Designing a nanobody against a Nocardiopsis VRR-NUC domain-containing protein

Target, the VRR-NUC domain-containing protein from Nocardiopsis: MTIADRAAPATETGTIENEIEAYLLESCRAVGFLCWKFTSPGRAGVPDRVVIAPQATVFVEVKRPGGRLRPLQEAVKAKMLRAGAAVYVVDSRSAVDALIAELAAD

Starting nanobody, numbered sequentially like the target: EVQLQASGGGLVQAGGSLRLSCAASGSIAFFISGAWYRQSPGKERELVAKSRLGKTTYADSVKGRFTISNDAAKNTVDLQMNSLKPEDTAVYYCNARIYPTGSSDVDPDDVWGQGTQVTVSS

Predicted structure:
Amino acid sequence: MTIADRAAPATETGTIENEIEAYLLESCRAVGFLCWKFTSPGRAGVPDRVVIAPQATVFVEVKRPGGRLRPLQEAVKAKMLRAGAAVYVVDSRSAVDALIAELAAD
Amino acid sequence: EVQLQASGGGLVQAGGSLRLSCAASGSIAFFISGAWYRQSPGKERELVAKSRLGKTTYADSVKGRFTISNDAAKNTVDLQMNSLKPEDTAVYYCNARIYPTGSSDVDPDDVWGQGTQVTVSS
């Protein structure tokens, strides 16, 4: 069991996820990428964010370290991948750094 | 730490189909890109198909016959090979750029799988 497997209070788990999402938003702003909240009215389970960069537009879901997508989120991700979308799950500041670096690379 | 396991190779008659799968073992955060290469005896390894940031690229010799895709349920990068020809006979290798879960290293791992033999008989 990792630290992520403990029965953490909802507030602590949500705080960690919020910090990673804020880091994603800040990192996108620093390099000039758009990072917008993504919603699909009437459809649950879509990724939280769409990141728009010159070379690609990708969807991003943020989770706490070691966190798993809920079953509905997994199903939505699978549909989006089949339709040709790029969908990423980031669970750490370093994963965010990696994604931003890839989007910024030519 | 992270290893790629390629599977799905074998012997098939010309005109047949095979599906190759490339699965990551270990804890991964996400795939950045996935690719399939192949190598015939006496030839250099060549790119067959690549998927990166939602975009796909195919060698001219396989366009319209092969399809690279991600399988989110299995966390694999798959190559569907249809209308196989004897010239497709080769060892097929998968390659991926991935980020392991919990890594503090910002550089992605560039990981190769072991080859899987595809033999197409006439």
């Amino acid at each position: 069991m990792t630290i992520a497997d403990r029965a953490a209070p909802a507030t602590e788990t949500g705080t960690i996820e919020n910090e990673i999402e804020a880091y994603l938003l800040e990192s996108c702003r620093a390099v000039g990428f758009l990072c917008w909240k993504f919603t699909s009215p009437g459809r649950a389970g879509v990724p939280d964010r769409v990141v728009i960069a010159p070379q690609a537009t990708v969807f991003v879901e943020v989770k706490r370290p070691g966190g798993r997508l809920r079953p509905l989120q997994e199903a939505v991700k699978a549909k989006m991948l089949r339709a040709g979308a790029a969908v990423y799950v980031v669970d750490s500041r370093s994963a965010v750094d990696a994604l931003i670096a890839e989007l910024a690379a030519d | 730490e992270v290893q790629l396991q390629a599977s799905g190779g074998g012997l098939v008659q010309a005109g047949g189909s095979l599906r190759l799968s490339c699965a990551a073992s270990g804890s991964i955060a996400f795939f950045i890109s996935g690719a399939w290469y192949r190598q015939s005896p006496g030839k250099e390894r060549e790119l067959v198909a690549k998927s990166r940031l939602g975009k796909t690229t195919y060698a001219d010799s396989v366009k319209g016959r092969f399809t690279i895709s991600n399988d989110a349920a299995k966390n694999t990068v798959d190559l569907q090979m249809n209308s196989l020809k004897p010239e497709d006979t080769a060892v097929y290798y998968c390659n991926a750029r991935i980020y392991p879960t919990g890594s503090s290293d910002v550089d992605p791992d560039d990981v190769w799988g072991q080859g899987t033999q595809v033999t197409v008989s006439s």

None of these binders has been made or tested; their structures and binding effects are all computed.

Is binding better after Lys55→Tyr in the binder's CDR2, or not?

Prediction: Not. It's worse. In the starting design, our first incumbent, Lys55 hydrogen-bonds to the backbone of target Gln55. With tyrosine, the binder has no reliable placement on the target. This loop may suit a flexible, positive side chain better than a neutral ring.

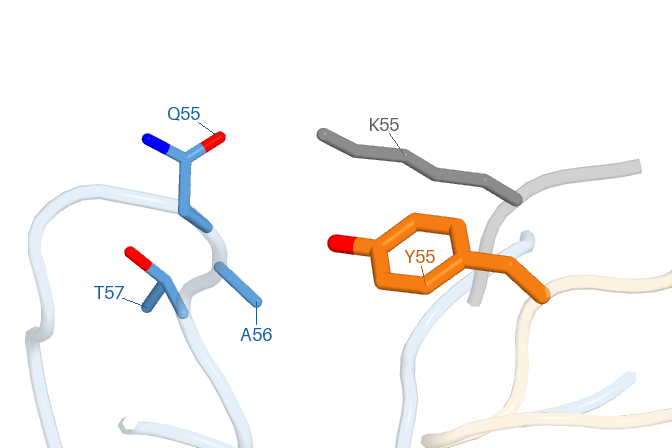
Binder edit Lys55→Tyr near target Gln55, Ala56 and Thr57, with the old side chain gray, the new one orange and target residues blue. The close-ups each come from a single predicted structure, whose polar contacts are dashed; the text follows the consensus of the predictions, so the two can differ.

I would be grateful to learn whether the Thr56→Ile variant, also in CDR2, is expected to keep, gain or lose binding to the target.

Prediction: Likely to gain binding. Neither threonine nor the more hydrophobic isoleucine touches the target consistently, and binder Lys55 even loses its hydrogen bond, so the contacts do not explain the gain. This variant becomes the incumbent.

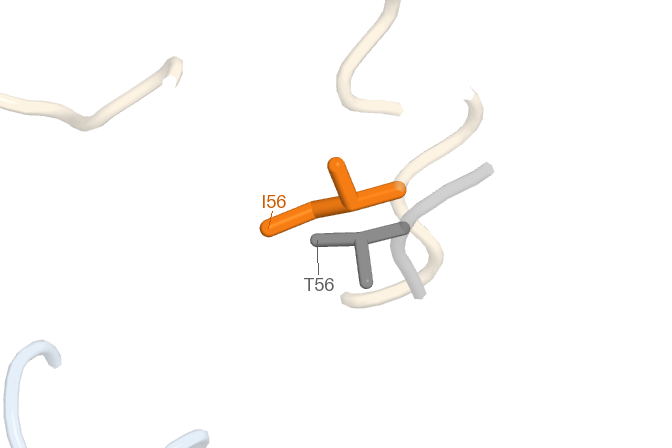
Binder edit Thr56→Ile, with no target residue close enough to draw.

I would like to ask, if you don't mind, whether Lys55→Arg is bad news for binding.

Prediction: No, it's good news. Where the incumbent's lysine has no lasting contact, arginine rests against target Gln55, hydrogen-bonds to its backbone and forms a salt bridge with target Asp106. Its long reach and broad charged tip probably let it serve both partners.

Binder Arg52 also trades a hydrogen bond to target Gln55 for a salt bridge with Asp106. The backbone of binder Phe31 now bonds to target Tyr88, and binder Tyr99 to the backbone of target Ser94. Arg55 joins Ile56 in the incumbent.

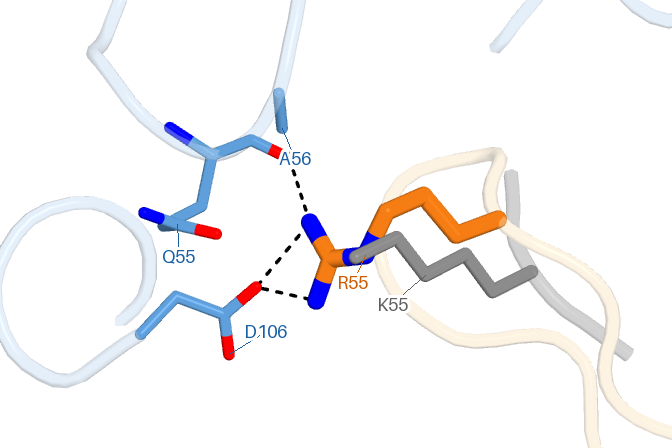
Binder edit Lys55→Arg near target Gln55, Ala56 and Asp106.

Would the variant with Phe30→Ile, Arg55→Lys and Tyr99→Arg hurt the binder's grip on the target?

Prediction: Yes, it would weaken binding greatly. No convincing complex emerges. In the incumbent, Phe30 in CDR1 lies against target Tyr88, Arg55 pairs with target Asp106, and Tyr99 in CDR3 covers target Ala95 and Ala98. Lysine at 55 has already proved compatible with docking, so removing the ring at 30 or putting a charge beside those alanines probably adds to the harm.

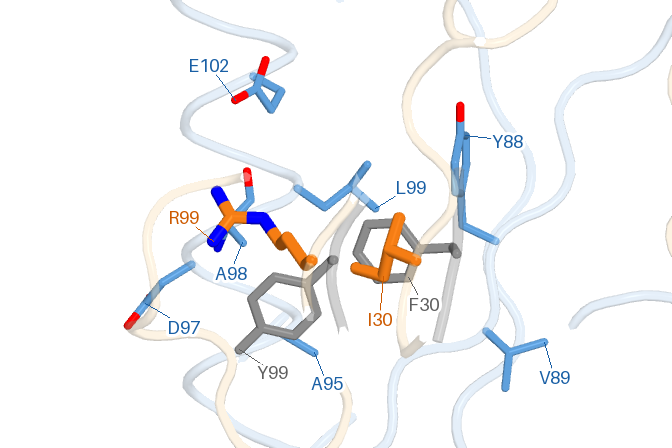
Binder edits Phe30→Ile and Tyr99→Arg, laid onto the earlier design's pose, near target Tyr88, Ala95 and Ala98.

Would you be able to tell me whether Phe30→Tyr, Arg97→Ala and Pro108→Ile together damage the interface?

Prediction: Yes, binding likely suffers badly. The incumbent's Arg97 and Pro108, both in CDR3, lean on target Glu102, and Arg97 forms a salt bridge with it. Alanine cannot supply that charge, while tyrosine adds a polar hydroxyl to the ring that meets target Tyr88. The variant's position is uncertain, and no single edit can be blamed.

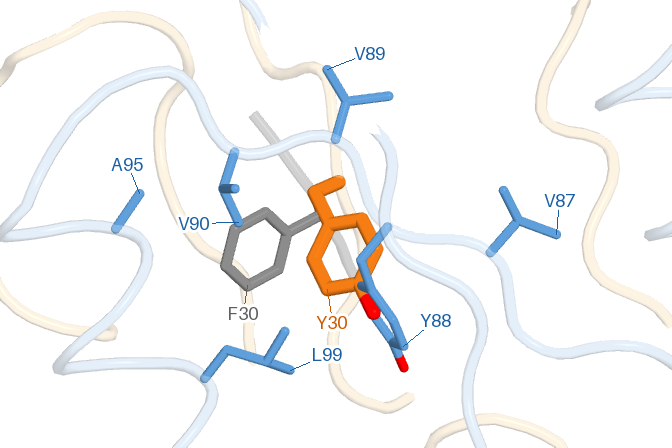
Binder edit Phe30→Tyr, laid onto the earlier design's pose, near target Tyr88, Val90 and Ala95.

Is binding better after Leu53→Ile, Ser103→Thr and Ser104→Pro, or not?

Prediction: Not. It's far worse. The incumbent's Leu53, in CDR2, nestles against target Tyr88, Glu102 and Leu103. In CDR3, Ser103 grazes target Ser94 and the backbone of Ser104 hydrogen-bonds to it. The variant finds no dependable fit. Proline restricts the backbone and lacks an amide hydrogen, and isoleucine branches earlier than leucine, so either could contribute.

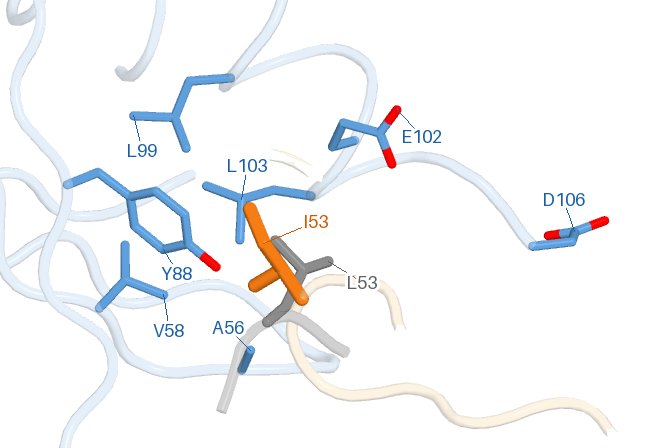
Binder edit Leu53→Ile near target Tyr88, Glu102 and Leu103.

I would be grateful to learn whether the Ile32→Phe variant, in CDR1, is expected to keep, gain or lose binding.

Prediction: Likely to lose binding. Isoleucine touches only target Glu102, whereas phenylalanine also reaches target Tyr88, Ala98 and Leu99. But the binder shifts. Although its Phe30 gains packing, its Phe31 loses the bond to Tyr88, and its Arg55 loses the bonds to target Gln55 and Asp106. In this setting, the larger ring seems to cost more than it brings.

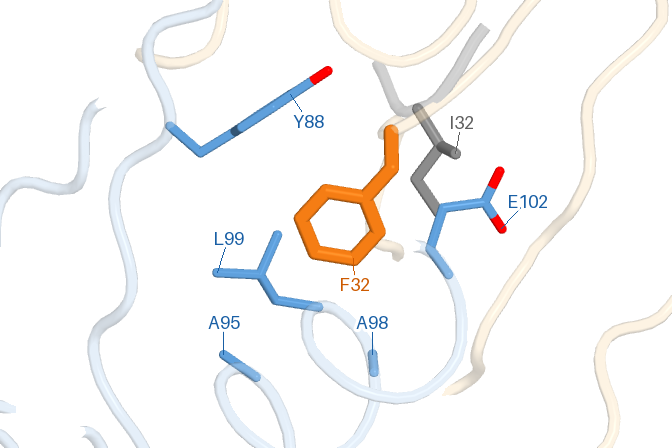
Binder edit Ile32→Phe near target Tyr88, Ala98, Leu99 and Glu102.

May I ask whether Pro100→Gly, in CDR3, is bad news for binding?

Prediction: Yes, it's very bad news. Neither residue keeps in contact with the target. Yet binder Arg52 and Arg55 lose their salt bridges with target Asp106, and binder Phe31 its bond to target Tyr88. Rigid proline may hold the loop in a shape that supports the wider interface, which flexible glycine would not.

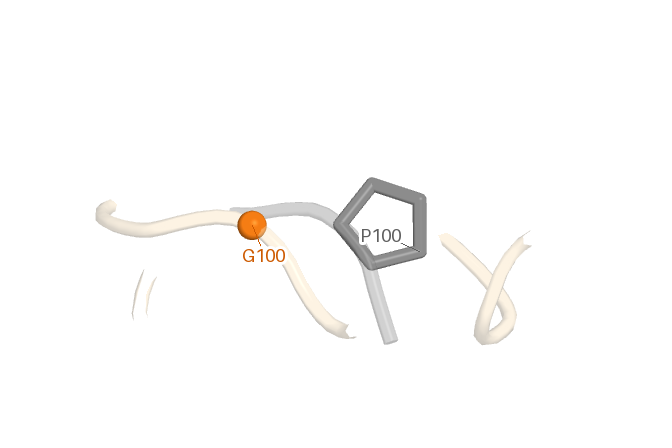
Binder edit Pro100→Gly, with no target residue close enough to draw.

Would the variant with Leu53→Met, Gly54→Asp and Val106→Leu hurt the binder's grip?

Prediction: Yes, it would weaken binding sharply. Besides Leu53's packing, the incumbent has Gly54 brushing target Gly84 and Ala86, and CDR3's Val106 against target Asp97. The variant cannot be placed with confidence. A charged side chain may fit poorly where glycine comes so close, but the edits' effects cannot be separated.

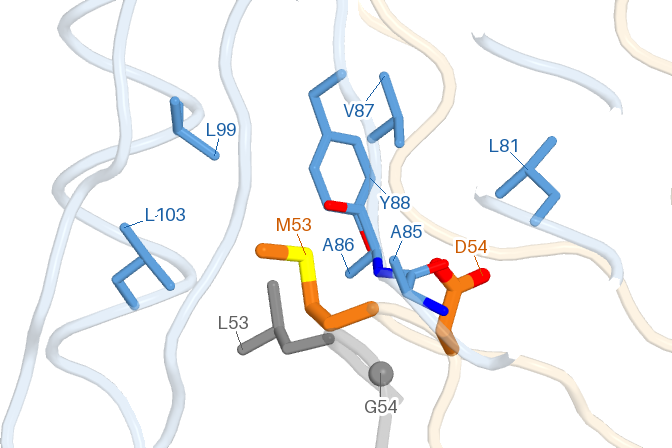
Binder edits Leu53→Met and Gly54→Asp near target Ala86, Tyr88 and Leu103.

Could you tell me whether Phe31→Leu, Ile32→Phe and Tyr99→Leu together damage the interface?

Prediction: No, they likely benefit binding greatly. Binder Phe32 extends beyond target Glu102 onto target Tyr88 and Leu99, and Leu31 preserves the backbone bond to Tyr88. The binder's new Leu99 only skims target Ala98, giving up tyrosine's packing and hydrogen bonds along that helix. Binder Phe30, Leu53 and framework Ala72 gain contact with target Ala95, Ala56 and Ala78, respectively. Binder Arg52 loses its bond to the backbone of Glu102, and Pro108 leaves that residue.

Ile32→Phe alone lowers predicted binding in this same incumbent, so its companions matter. Perhaps one or both leucines make room for the ring. All three edits carry forward.

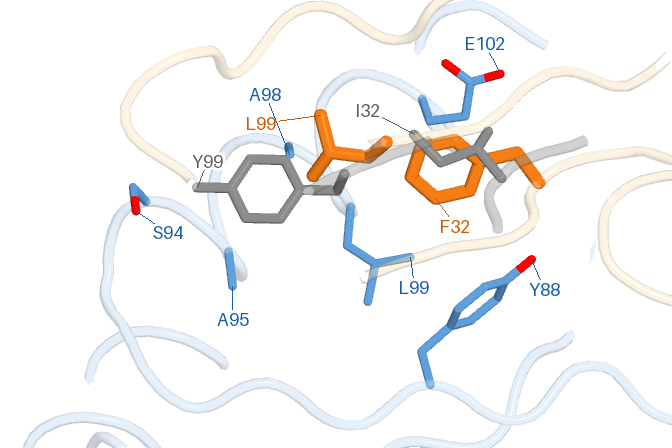
Binder edits Ile32→Phe and Tyr99→Leu near target Tyr88, Ala98, Leu99 and Glu102.

Is binding better after Leu31→Ile, or not?

Prediction: Not better; about unchanged. Both residues bond to target Tyr88 through their backbone, which probably explains the tolerance. Binder Phe30 gains contact with target Val89 to no clear benefit, and the incumbent keeps Leu31.

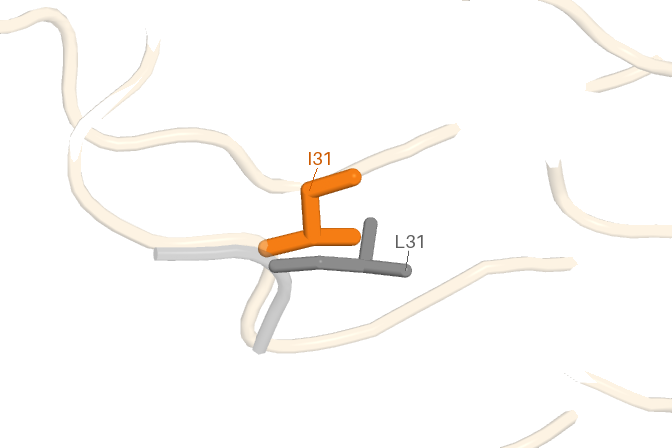
Binder edit Leu31→Ile, with no target residue close enough to draw.

I would be grateful to learn whether the variant with binder edits Arg52→Tyr, Leu53→Val and Leu99→Phe is expected to keep, gain or lose binding.

Prediction: Likely to lose much of its binding. The incumbent's Arg52 forms salt bridges with target Glu102 and Asp106, which neutral tyrosine cannot replace. Valine shortens the side chain reaching target Ala56, Tyr88 and Leu103, and phenylalanine restores bulk near target Ala98. Any of these might explain why no trustworthy arrangement appears.

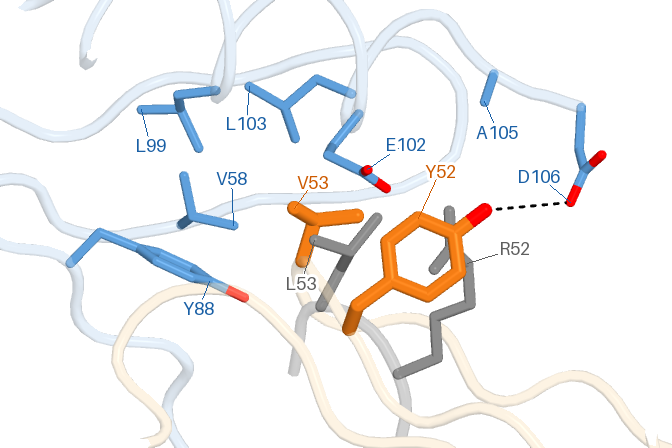
Binder edits Leu53→Val and Arg52→Tyr near target Tyr88, Glu102, Leu103 and Asp106.

I would like to ask whether combining Phe32→Val, Arg52→Lys and Ile56→Leu is bad news for binding.

Prediction: Yes, very bad news. Valine retains target Glu102 but misses target Tyr88 and Leu99. Lysine bonds to the backbone of target Glu102 and Ala105 instead of forming arginine's salt bridges, and Leu56 loses a faint touch on target Gly84. The binder moves, and its Leu31 and Leu53 release Tyr88. New packing by binder Phe30 and Leu99 apparently cannot compensate.

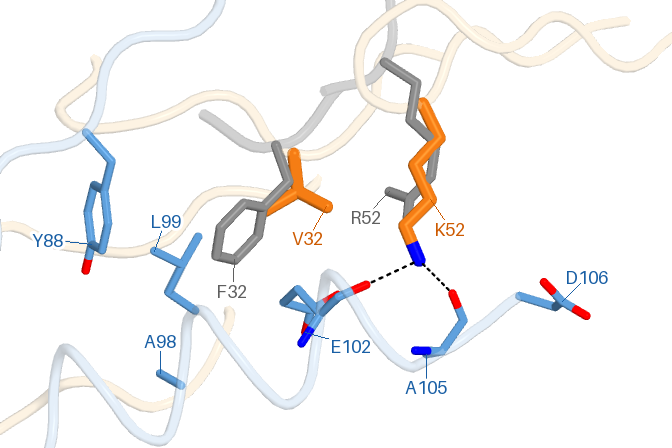
Binder edits Arg52→Lys and Phe32→Val near target Tyr88, Leu99, Glu102 and Asp106.

Would the variant with Arg52→Val, Leu53→Ile and Gly54→Gln hurt the binder's grip?

Prediction: Yes, it would weaken binding severely. This stretch of CDR2 loses the charge facing target Glu102 and Asp106, changes shape against target Tyr88, and gains bulk where glycine skims target Gly84, Ala85 and Ala86. The resulting complex is too uncertain to show which matters most.

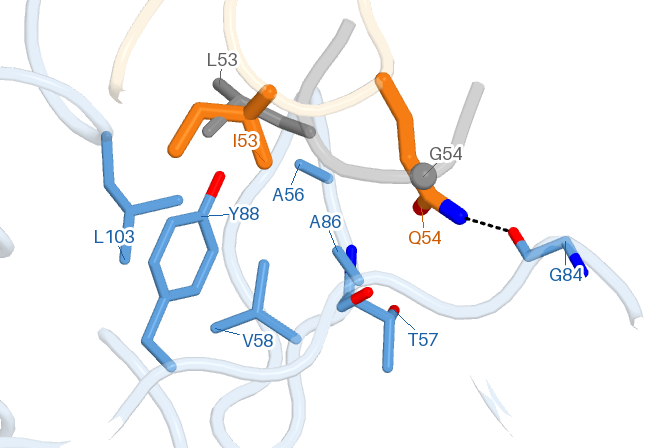
Binder edits Leu53→Ile and Gly54→Gln near target Gly84, Ala86, Tyr88 and Leu103.

Would you be able to tell me whether Phe30→Asp, Phe32→Tyr and Arg55→Leu together damage the interface?

Prediction: Yes, binding likely suffers heavily. Aspartate puts a charge where Phe30 covers target Tyr88, Val90 and Ala95. Tyrosine adds a hydroxyl to the ring beside target Leu99, and leucine cannot make Arg55's polar bonds. Packing and charge pairing probably both suffer, and no credible docking results.

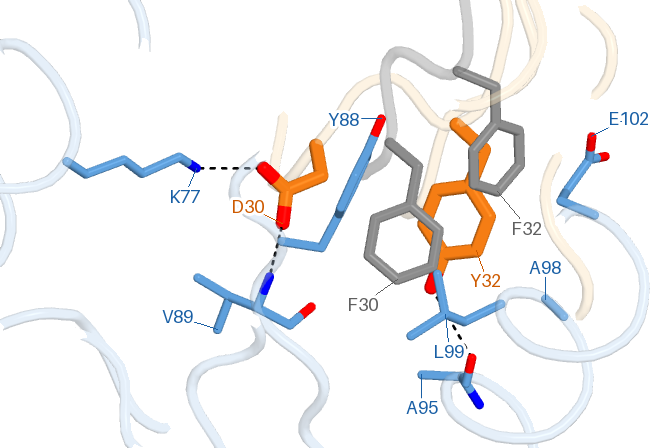
Binder edits Phe32→Tyr and Phe30→Asp near target Tyr88, Ala95, Leu99 and Glu102.

Is binding better after Phe32→Leu, Leu53→Ile and Ser103→Asn, or not?

Prediction: Not. It's far worse. Leu32 keeps phenylalanine's partners and adds target Ala98. Ile53 trades target Ala56 and Asp106 for Glu102, while binder position 103 stays clear of the target. The binder settles differently, gaining contacts such as a hydrogen bond from its Ser33 to Glu102. However, its Phe30 leaves target Ala95, and its Leu31 and Arg55 lose their hydrogen bonds to target Tyr88 and Gln55. Similar hydrophobicity seems insufficient to preserve the fit.

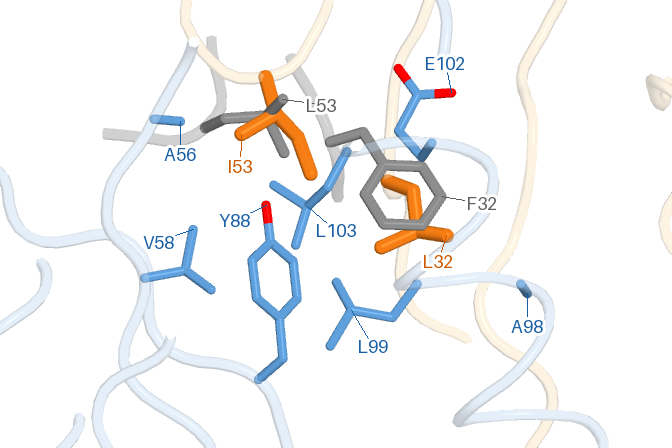
Binder edits Leu53→Ile and Phe32→Leu near target Ala56, Tyr88, Leu99 and Glu102.

The best design overall carries Phe31→Leu, Ile32→Phe, Lys55→Arg, Thr56→Ile and Tyr99→Leu. It has a confidently modelled interface and is predicted to bind far better than the start.

Its sequence: EVQLQASGGGLVQAGGSLRLSCAASGSIAFLFSGAWYRQSPGKERELVAKSRLGRITYADSVKGRFTISNDAAKNTVDLQMNSLKPEDTAVYYCNARILPTGSSDVDPDDVWGQGTQVTVSS

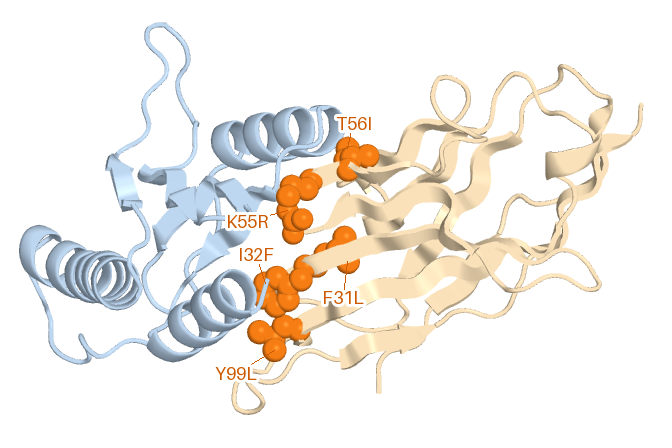
The whole final complex, with the target pale blue, the binder pale orange and side chains that differ from the start as orange spheres.

For this target, the predictions favor hydrophobic cover over the strand bearing its Tyr88 and Val90 and the helix bearing its Ala95, Leu99 and Leu103. The binder supplies this with Phe30, Leu53 and Phe32, the last helpful only alongside the leucine edits at 31 and 99. Position 31 bonds through its backbone and accepts leucine or isoleucine. The predictions also favor arginines at binder positions 52, 55 and 97, facing the target's acidic Glu102 and Asp106, along with Ile56 and Pro100, which seem to help indirectly.

They disfavor tyrosine at binder position 55 and glycine at 100. Replacing binder Phe30, Arg52, Leu53, Gly54 or Arg97 also looks risky, though that evidence comes only from combined edits. Extra packing is worth little in these models if it shifts the binder and breaks its bonds to target Tyr88, Gln55 and Asp106.